# Reading the interface between a minibinder and a bacterial cupin

The surface this binder covers, on a bacterial cupin domain-containing protein, is a stretch of β-strands bordered by loops. It mixes nonpolar and aromatic side chains with charged ones, and its loops hold several glycines and prolines. The binder is a helical miniprotein of 94 residues.

Target sequence: MEIRRIGSQPSGKGPFDYFTGTVRIDPLIEAADPARVAAAAVTFEPGARTAWHTHPLGQTLIVTAGHGRVQREGGRIEEINPGDVVWFPPGEKHWHGASPTTAMTHIAIQERLDGKAVEWLEKVSDDQYLSRD

Starting binder: SEESVAKLRRIAALADEFRREPSSRTRRAVQDLSEELIPQLAEEHDASGLASLMRILAELIDRFGDLNFASLLFWAEEAHERVERHQARVARRQ

All structures and binding outcomes here are computed rather than measured. Each design edits the binder and is compared with the reference, the best design so far, which at first is the starting binder.

## 1. F74Y

True or false: with F74Y, the binder is predicted to bind less well than the reference. False; it does about as well, and the edit is set aside. In helix 4, binder F74 rests against target loop residues G12 and K13. Tyrosine keeps the ring and the K13 contact, while its hydroxyl gains no hydrogen bond to the target.

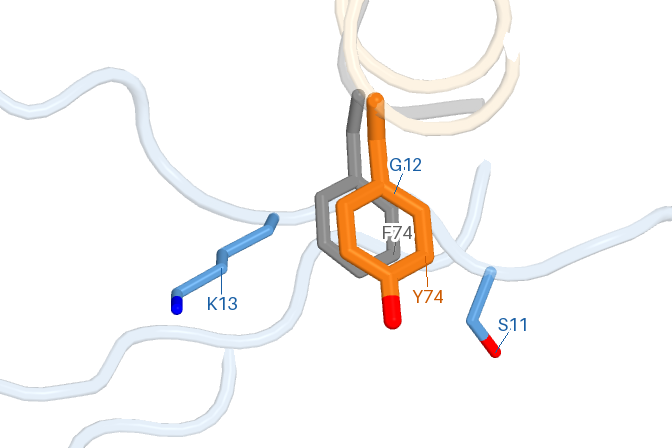
F74Y beside target S11, G12 and K13, with the old side chain gray, the new one orange and the target's residues blue. Here and below, any dashes link polar atoms that lie close in one sampled model; the description keeps to bonds found in a majority of the models.

## 2. S71E

Is predicted binding diminished in the S71E variant? Yes, severely, so serine stays. Binder S71, in helix 4, only grazes target G12, I25 and P27. With glutamate, the binder cannot be placed reliably on the target, leaving no new contacts to inspect. A long, charged side chain probably fits poorly against this largely nonpolar patch.

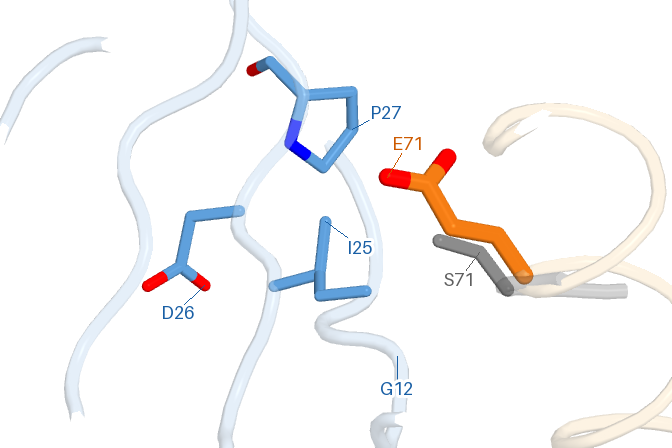
S71E with target G12, I25, D26 and P27.

## 3. N68Y+A70M

Would you expect N68Y+A70M to help the binder engage the target? It is predicted to help, and this design becomes the reference. Both edits lie in helix 4. Binder Y68 lies against target P27 and E30 as asparagine does, but gives up the hydrogen bond to E30. Where binder A70 reaches only target P15, methionine extends to F19, I25 and W120 too. Covering more nonpolar surface plausibly explains the gain, though neither edit can be credited alone.

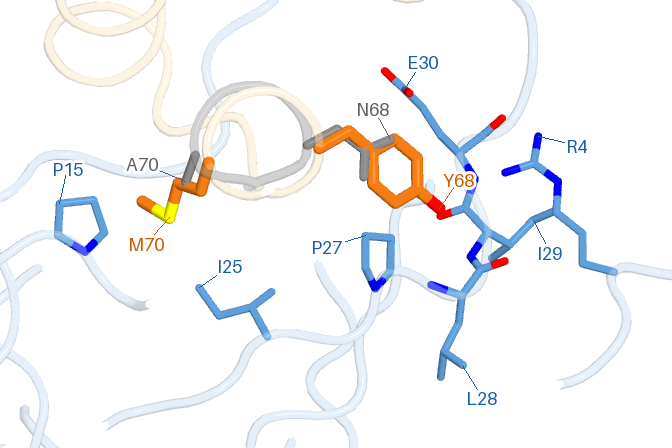
N68Y+A70M among target residues including P15, I25, P27 and E30.

## 4. F64L

True or false: with F64L, modelled binding falls below that of the reference. True, so phenylalanine stays. At this helix 3 position, both residues lean on target G115 and K116 and share a backbone hydrogen bond with target A117. Elsewhere, binder R27 loses its packing against target R112, and binder L67 leaves target I25. The flat ring may seat the binder better than branched leucine does.

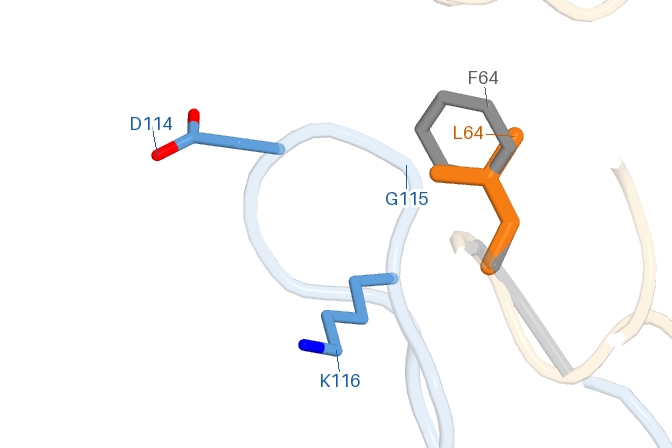
F64L beside target D114, G115 and K116.

## 5. F64H+L67Q

Is computed binding diminished in the F64H+L67Q variant? Yes, and neither edit is kept. Binder H64 gains a hydrogen bond to the backbone of target G115 but lacks phenylalanine's packing against K116. In helix 4, binder Q67 keeps leucine's contact with target I25 and adds A40. Both edits make a hydrophobic residue more polar, so shedding water may cost more than the new contacts repay. Their separate effects are unknown.

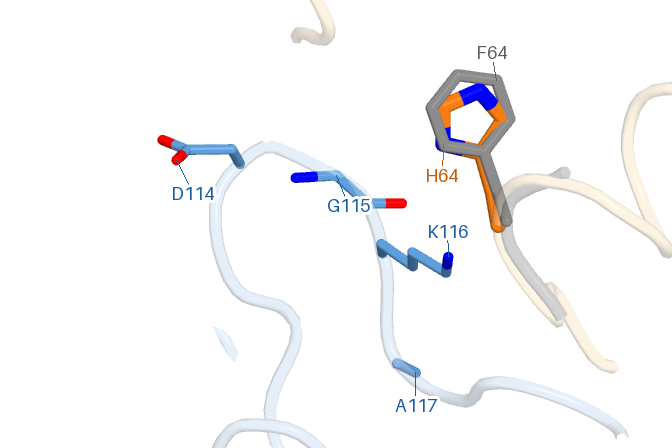
F64H with target D114, G115, K116 and A117.

## 6. S23Y

Would you expect S23Y to improve engagement? Predicted engagement seems unaffected, and the reference stands. Binder S23 sits in a loop and only brushes target D33. Tyrosine, for all its extra bulk, does no more.

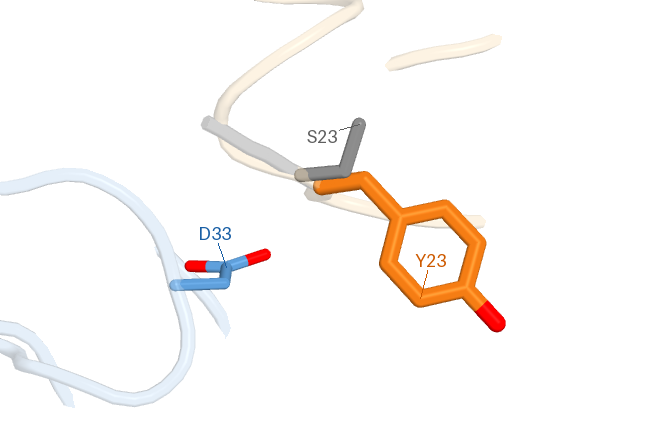
S23Y near target D33.

## 7. F74Y

True or false: with Y68 and M70 now in the binder, F74Y weakens predicted binding. False; it is about level, and the edit is not kept. Either ring lies against target G12 and K13. Glycine leaves its backbone accessible to a flat side chain, which may be why both serve.

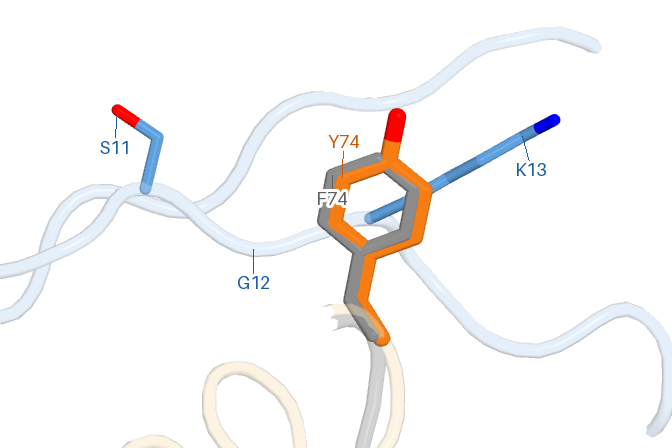
F74Y alongside target S11, G12 and K13.

## 8. R63D

Is modelled binding diminished in the R63D variant? No, it is essentially unchanged, and arginine stays. Binder R63, in helix 3, hardly meets target K116. Reversing the charge could in principle attract that lysine, but aspartate makes equally little contact and forms no salt bridge.

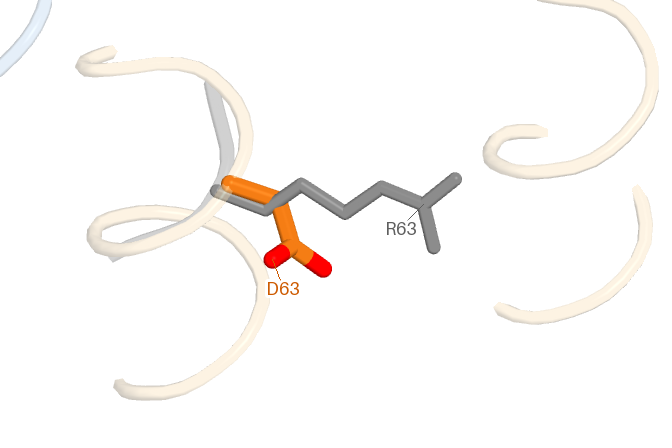
R63D, with no target residue close enough to be drawn.

## 9. R63K

Would you expect R63K to help the binder hold the target? The prediction shows no real difference, so the reference remains. Lysine preserves the positive charge and the marginal contact with target K116. Together with design 8, this suggests that charge matters little at binder position 63.

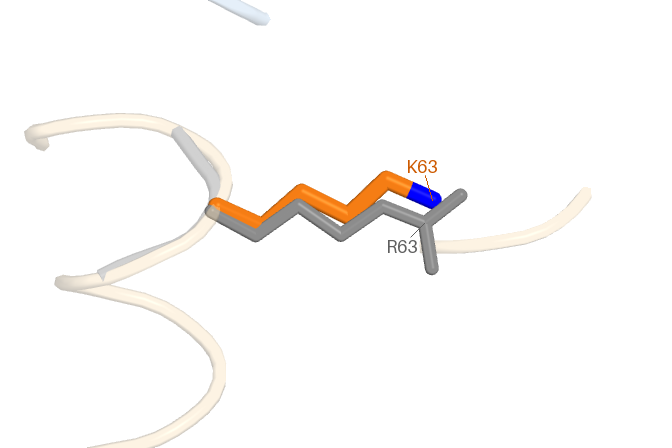
R63K, with no target residue near enough to appear.

## 10. R28K+F74W

True or false: with R28K+F74W, the binder is expected to fall short of the reference. False; it roughly matches it, and neither edit is adopted. In helix 2, binder R28 sits near the like charge of target R4 and hydrogen-bonds to the backbone of target E30, whereas lysine makes no lasting contact. Binder W74 adds target S11 to phenylalanine's G12 and K13 contacts. Gains and losses may cancel, or each may be small.

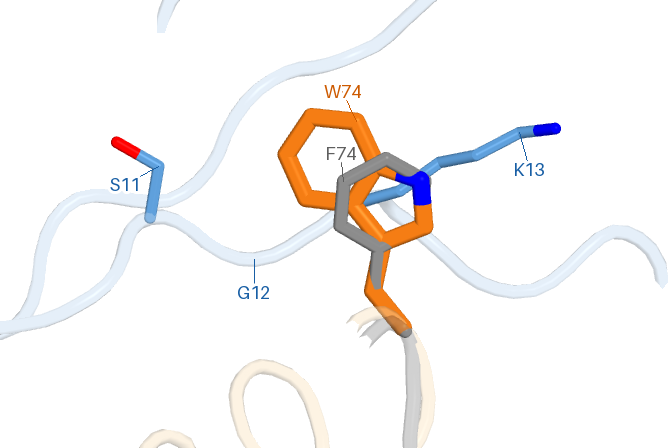
F74W beside target S11, G12 and K13.

## 11. D66N

Is predicted binding diminished in the D66N variant? No; it is enhanced, making this the new reference. Binder D66, in the loop before helix 4, holds a negative charge near target E30. Asparagine is similar in size but neutral, and scarcely contacts E30.

Neighbouring binder L67 trades its contact with target I25 for A38 and A39, and gains a backbone hydrogen bond to E30. Binder Q31 loses its bond to E30, and binder R27 its packing against target R112. Relief of repulsion probably lets the loop settle well enough to outweigh these losses.

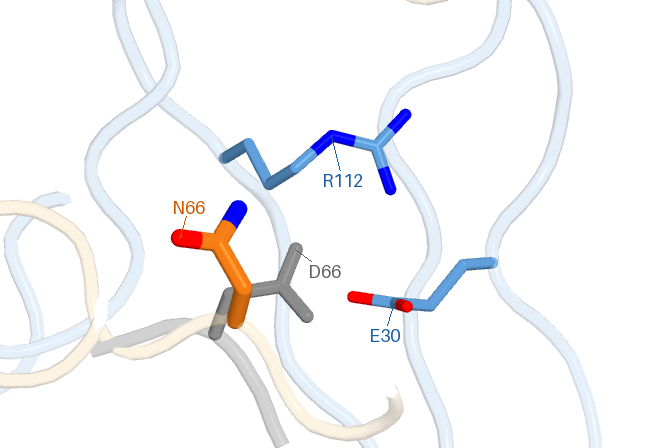
D66N with target E30 and R112.

## 12. S23Y

Would you expect S23Y to help now that the binder carries N66? Modelled engagement hardly changes, and serine stays. Both side chains merely skim target D33, so the ring apparently finds no useful surface to cover.

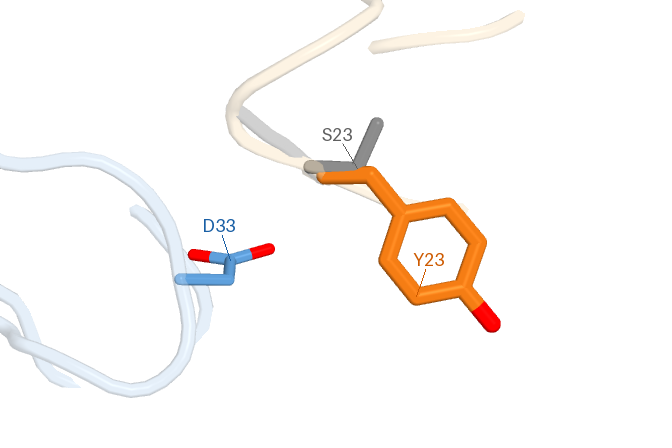
S23Y beside target D33.

## 13. D62N+N66D

True or false: with D62N+N66D, predicted binding no longer matches the reference. True; it is weaker, and both edits are dropped. In helix 3, binder N62 keeps aspartate's hydrogen bond to target Y18 but loses the packing against it. Binder D66 returns a negative charge near target E30, and binder L67 reverts to its earlier contacts.

Design 11 makes N66D the likely cause, although D62N may contribute. The binder's net charge is unchanged, a reminder to look at where each charge sits.

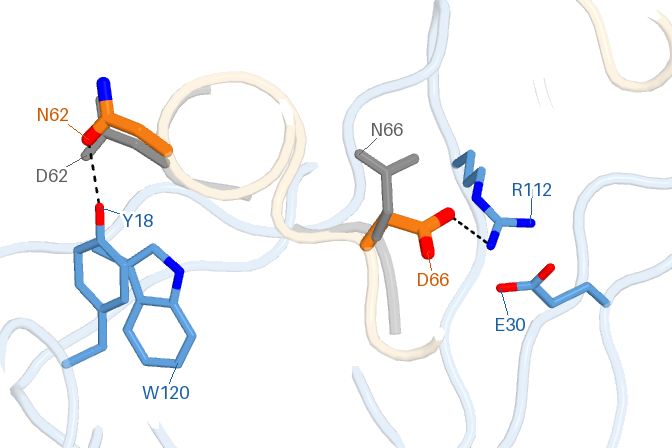
D62N+N66D with target Y18, E30, R112 and W120.

## 14. F74Y

Is computed binding diminished when F74Y joins the N66 reference? No, it is about the same, and phenylalanine is retained. Both rings contact target G12 and K13, so the hydroxyl again appears to be tolerated without adding anything.

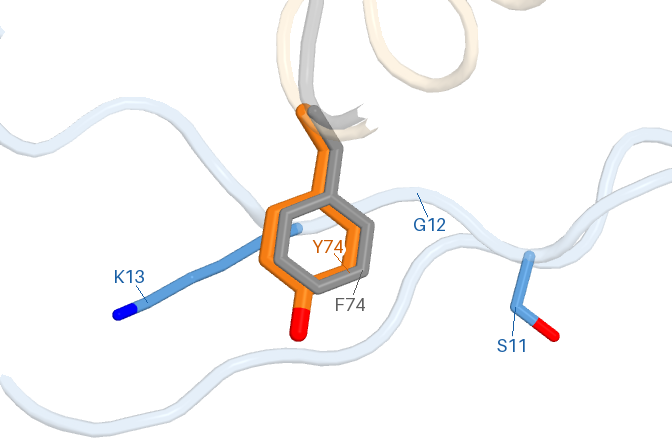
F74Y near target S11, G12 and K13.

## 15. I61V

Would you expect I61V to help the binder engage the target? It is predicted to hinder engagement, so isoleucine stays. Binder I61, in helix 3, presses against target Y18, as does valine, which is one carbon smaller. Elsewhere, binder R27 loses its hydrogen bond to the backbone of target A31, and binder L67 its bond to target E30, while other contacts form, including a bond from binder N66 to E30. These mixed changes give no clear explanation, but valine may fill the space less snugly.

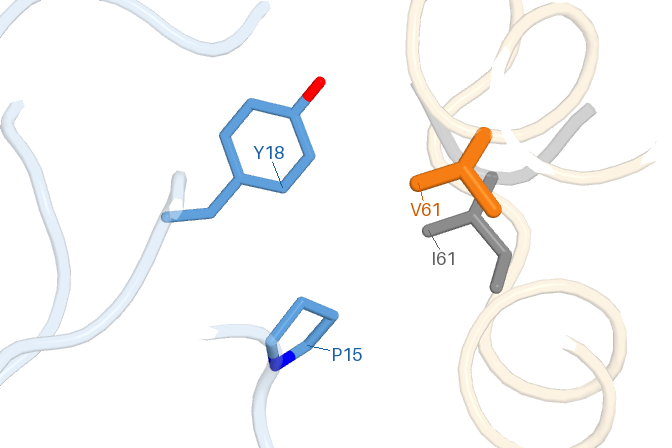
I61V beside target P15 and Y18.

## 16. I61M+R63V

True or false: with I61M+R63V, the binder is modelled to bind less well than the reference. True, by a large margin, and the pair is discarded. Binder M61 still meets target Y18. In this reference, binder R63 makes a backbone hydrogen bond to target K116, which V63 lacks. Binder D62 also loses its packing against target Y18, and binder L67 against target A38.

Position 61 may need isoleucine's particular shape, and β-branched valine may disturb the helix at 63. This design cannot separate the two possibilities.

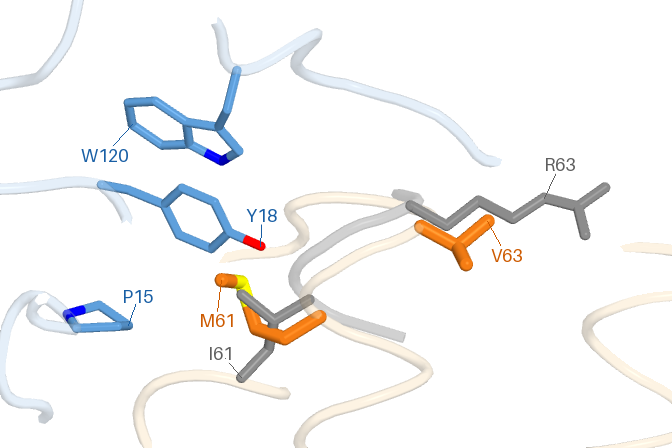
I61M+R63V with target P15, Y18 and W120.

## 17. S71V

Is predicted binding diminished in the S71V variant? No; it improves, and this design becomes the reference. By now, binder S71 touches target P10 and hydrogen-bonds to the backbone of P10 and G12. Valine gives up those bonds but nestles against target P10, S11, G12 and P27, and binder W75 also comes to rest on P10. Read alongside S71E, this suggests a site that suits a compact nonpolar group better than a hydroxyl, and much better than a long, charged chain.

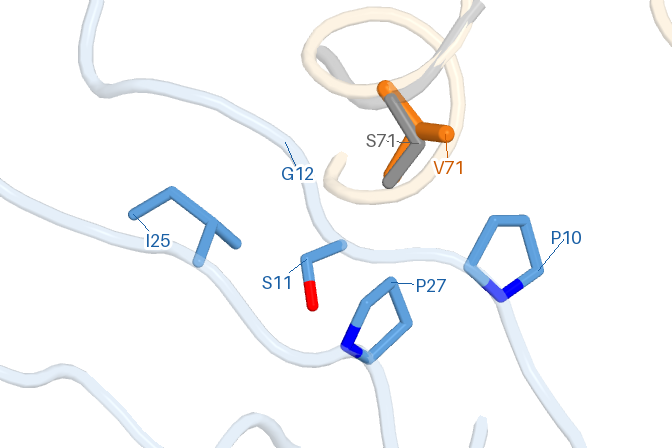
S71V among target P10, S11, G12, I25 and P27.

## 18. S23Y

Would you expect S23Y to help the binder that carries V71? Computed engagement seems unaffected, and the edit is left out. Tyrosine, like serine, makes only glancing contact with target D33. Neighbouring binder S24 loses a hydrogen bond to D33 at no evident cost.

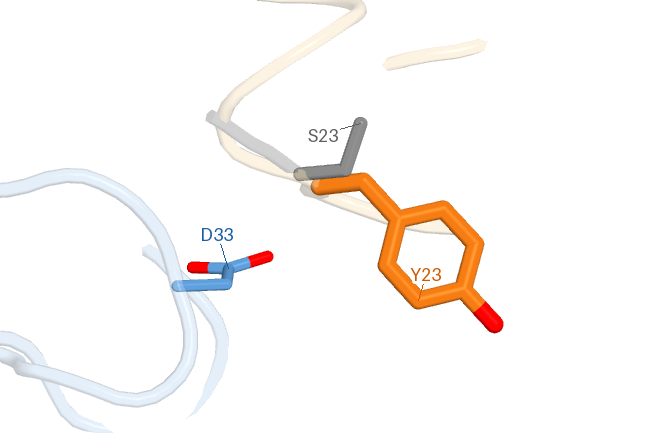
S23Y with target D33.

## What this target wants from a binder

The best design overall is design 17, which carries D66N+N68Y+A70M+S71V. It is predicted to bind far better than the starting binder, and its interface is modelled with confidence.

Final binder: SEESVAKLRRIAALADEFRREPSSRTRRAVQDLSEELIPQLAEEHDASGLASLMRILAELIDRFGNLYFMVLLFWAEEAHERVERHQARVARRQ

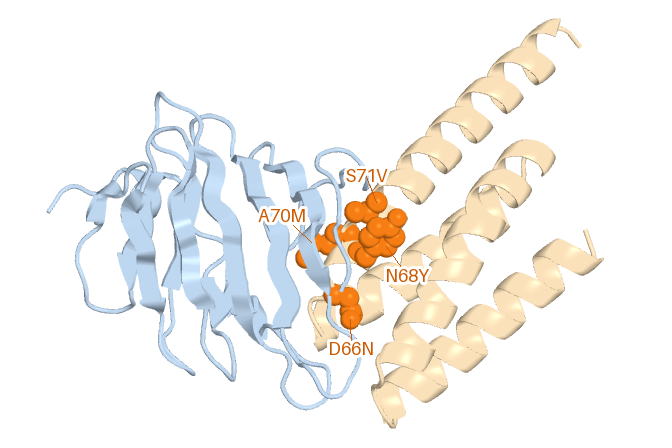
The whole final complex, with the target pale blue, the binder pale orange and the side chains that differ from the start as orange spheres.

The predictions favor an interface carried mainly by binder positions 61 to 75, with hydrophobic packing along helix 4. Compact valine suits position 71, against target P10 to G12 and P27. Binder Y68 and M70 are favored as a pair, the ring covering target P10 and P27 and the flexible methionine reaching target P15, I25 and W120. At binder position 66, near target E30, neutral asparagine is preferred.

The predictions also favor keeping binder I61 against target Y18 and binder F64 against target G115 and K116. Binder L67 covers target A38 to A40, though its only replacement comes paired with another edit. There is more freedom at binder position 74, which accepts tyrosine and, alongside R28K, tryptophan. Binder position 23 gains nothing from tyrosine, and 63 tolerates either charge in the reference where that is tested.

The edits they count against are a long acidic side chain at binder position 71, a negative charge at 66, and smaller side chains at 61 or 64, along with the pairs F64H+L67Q and I61M+R63V.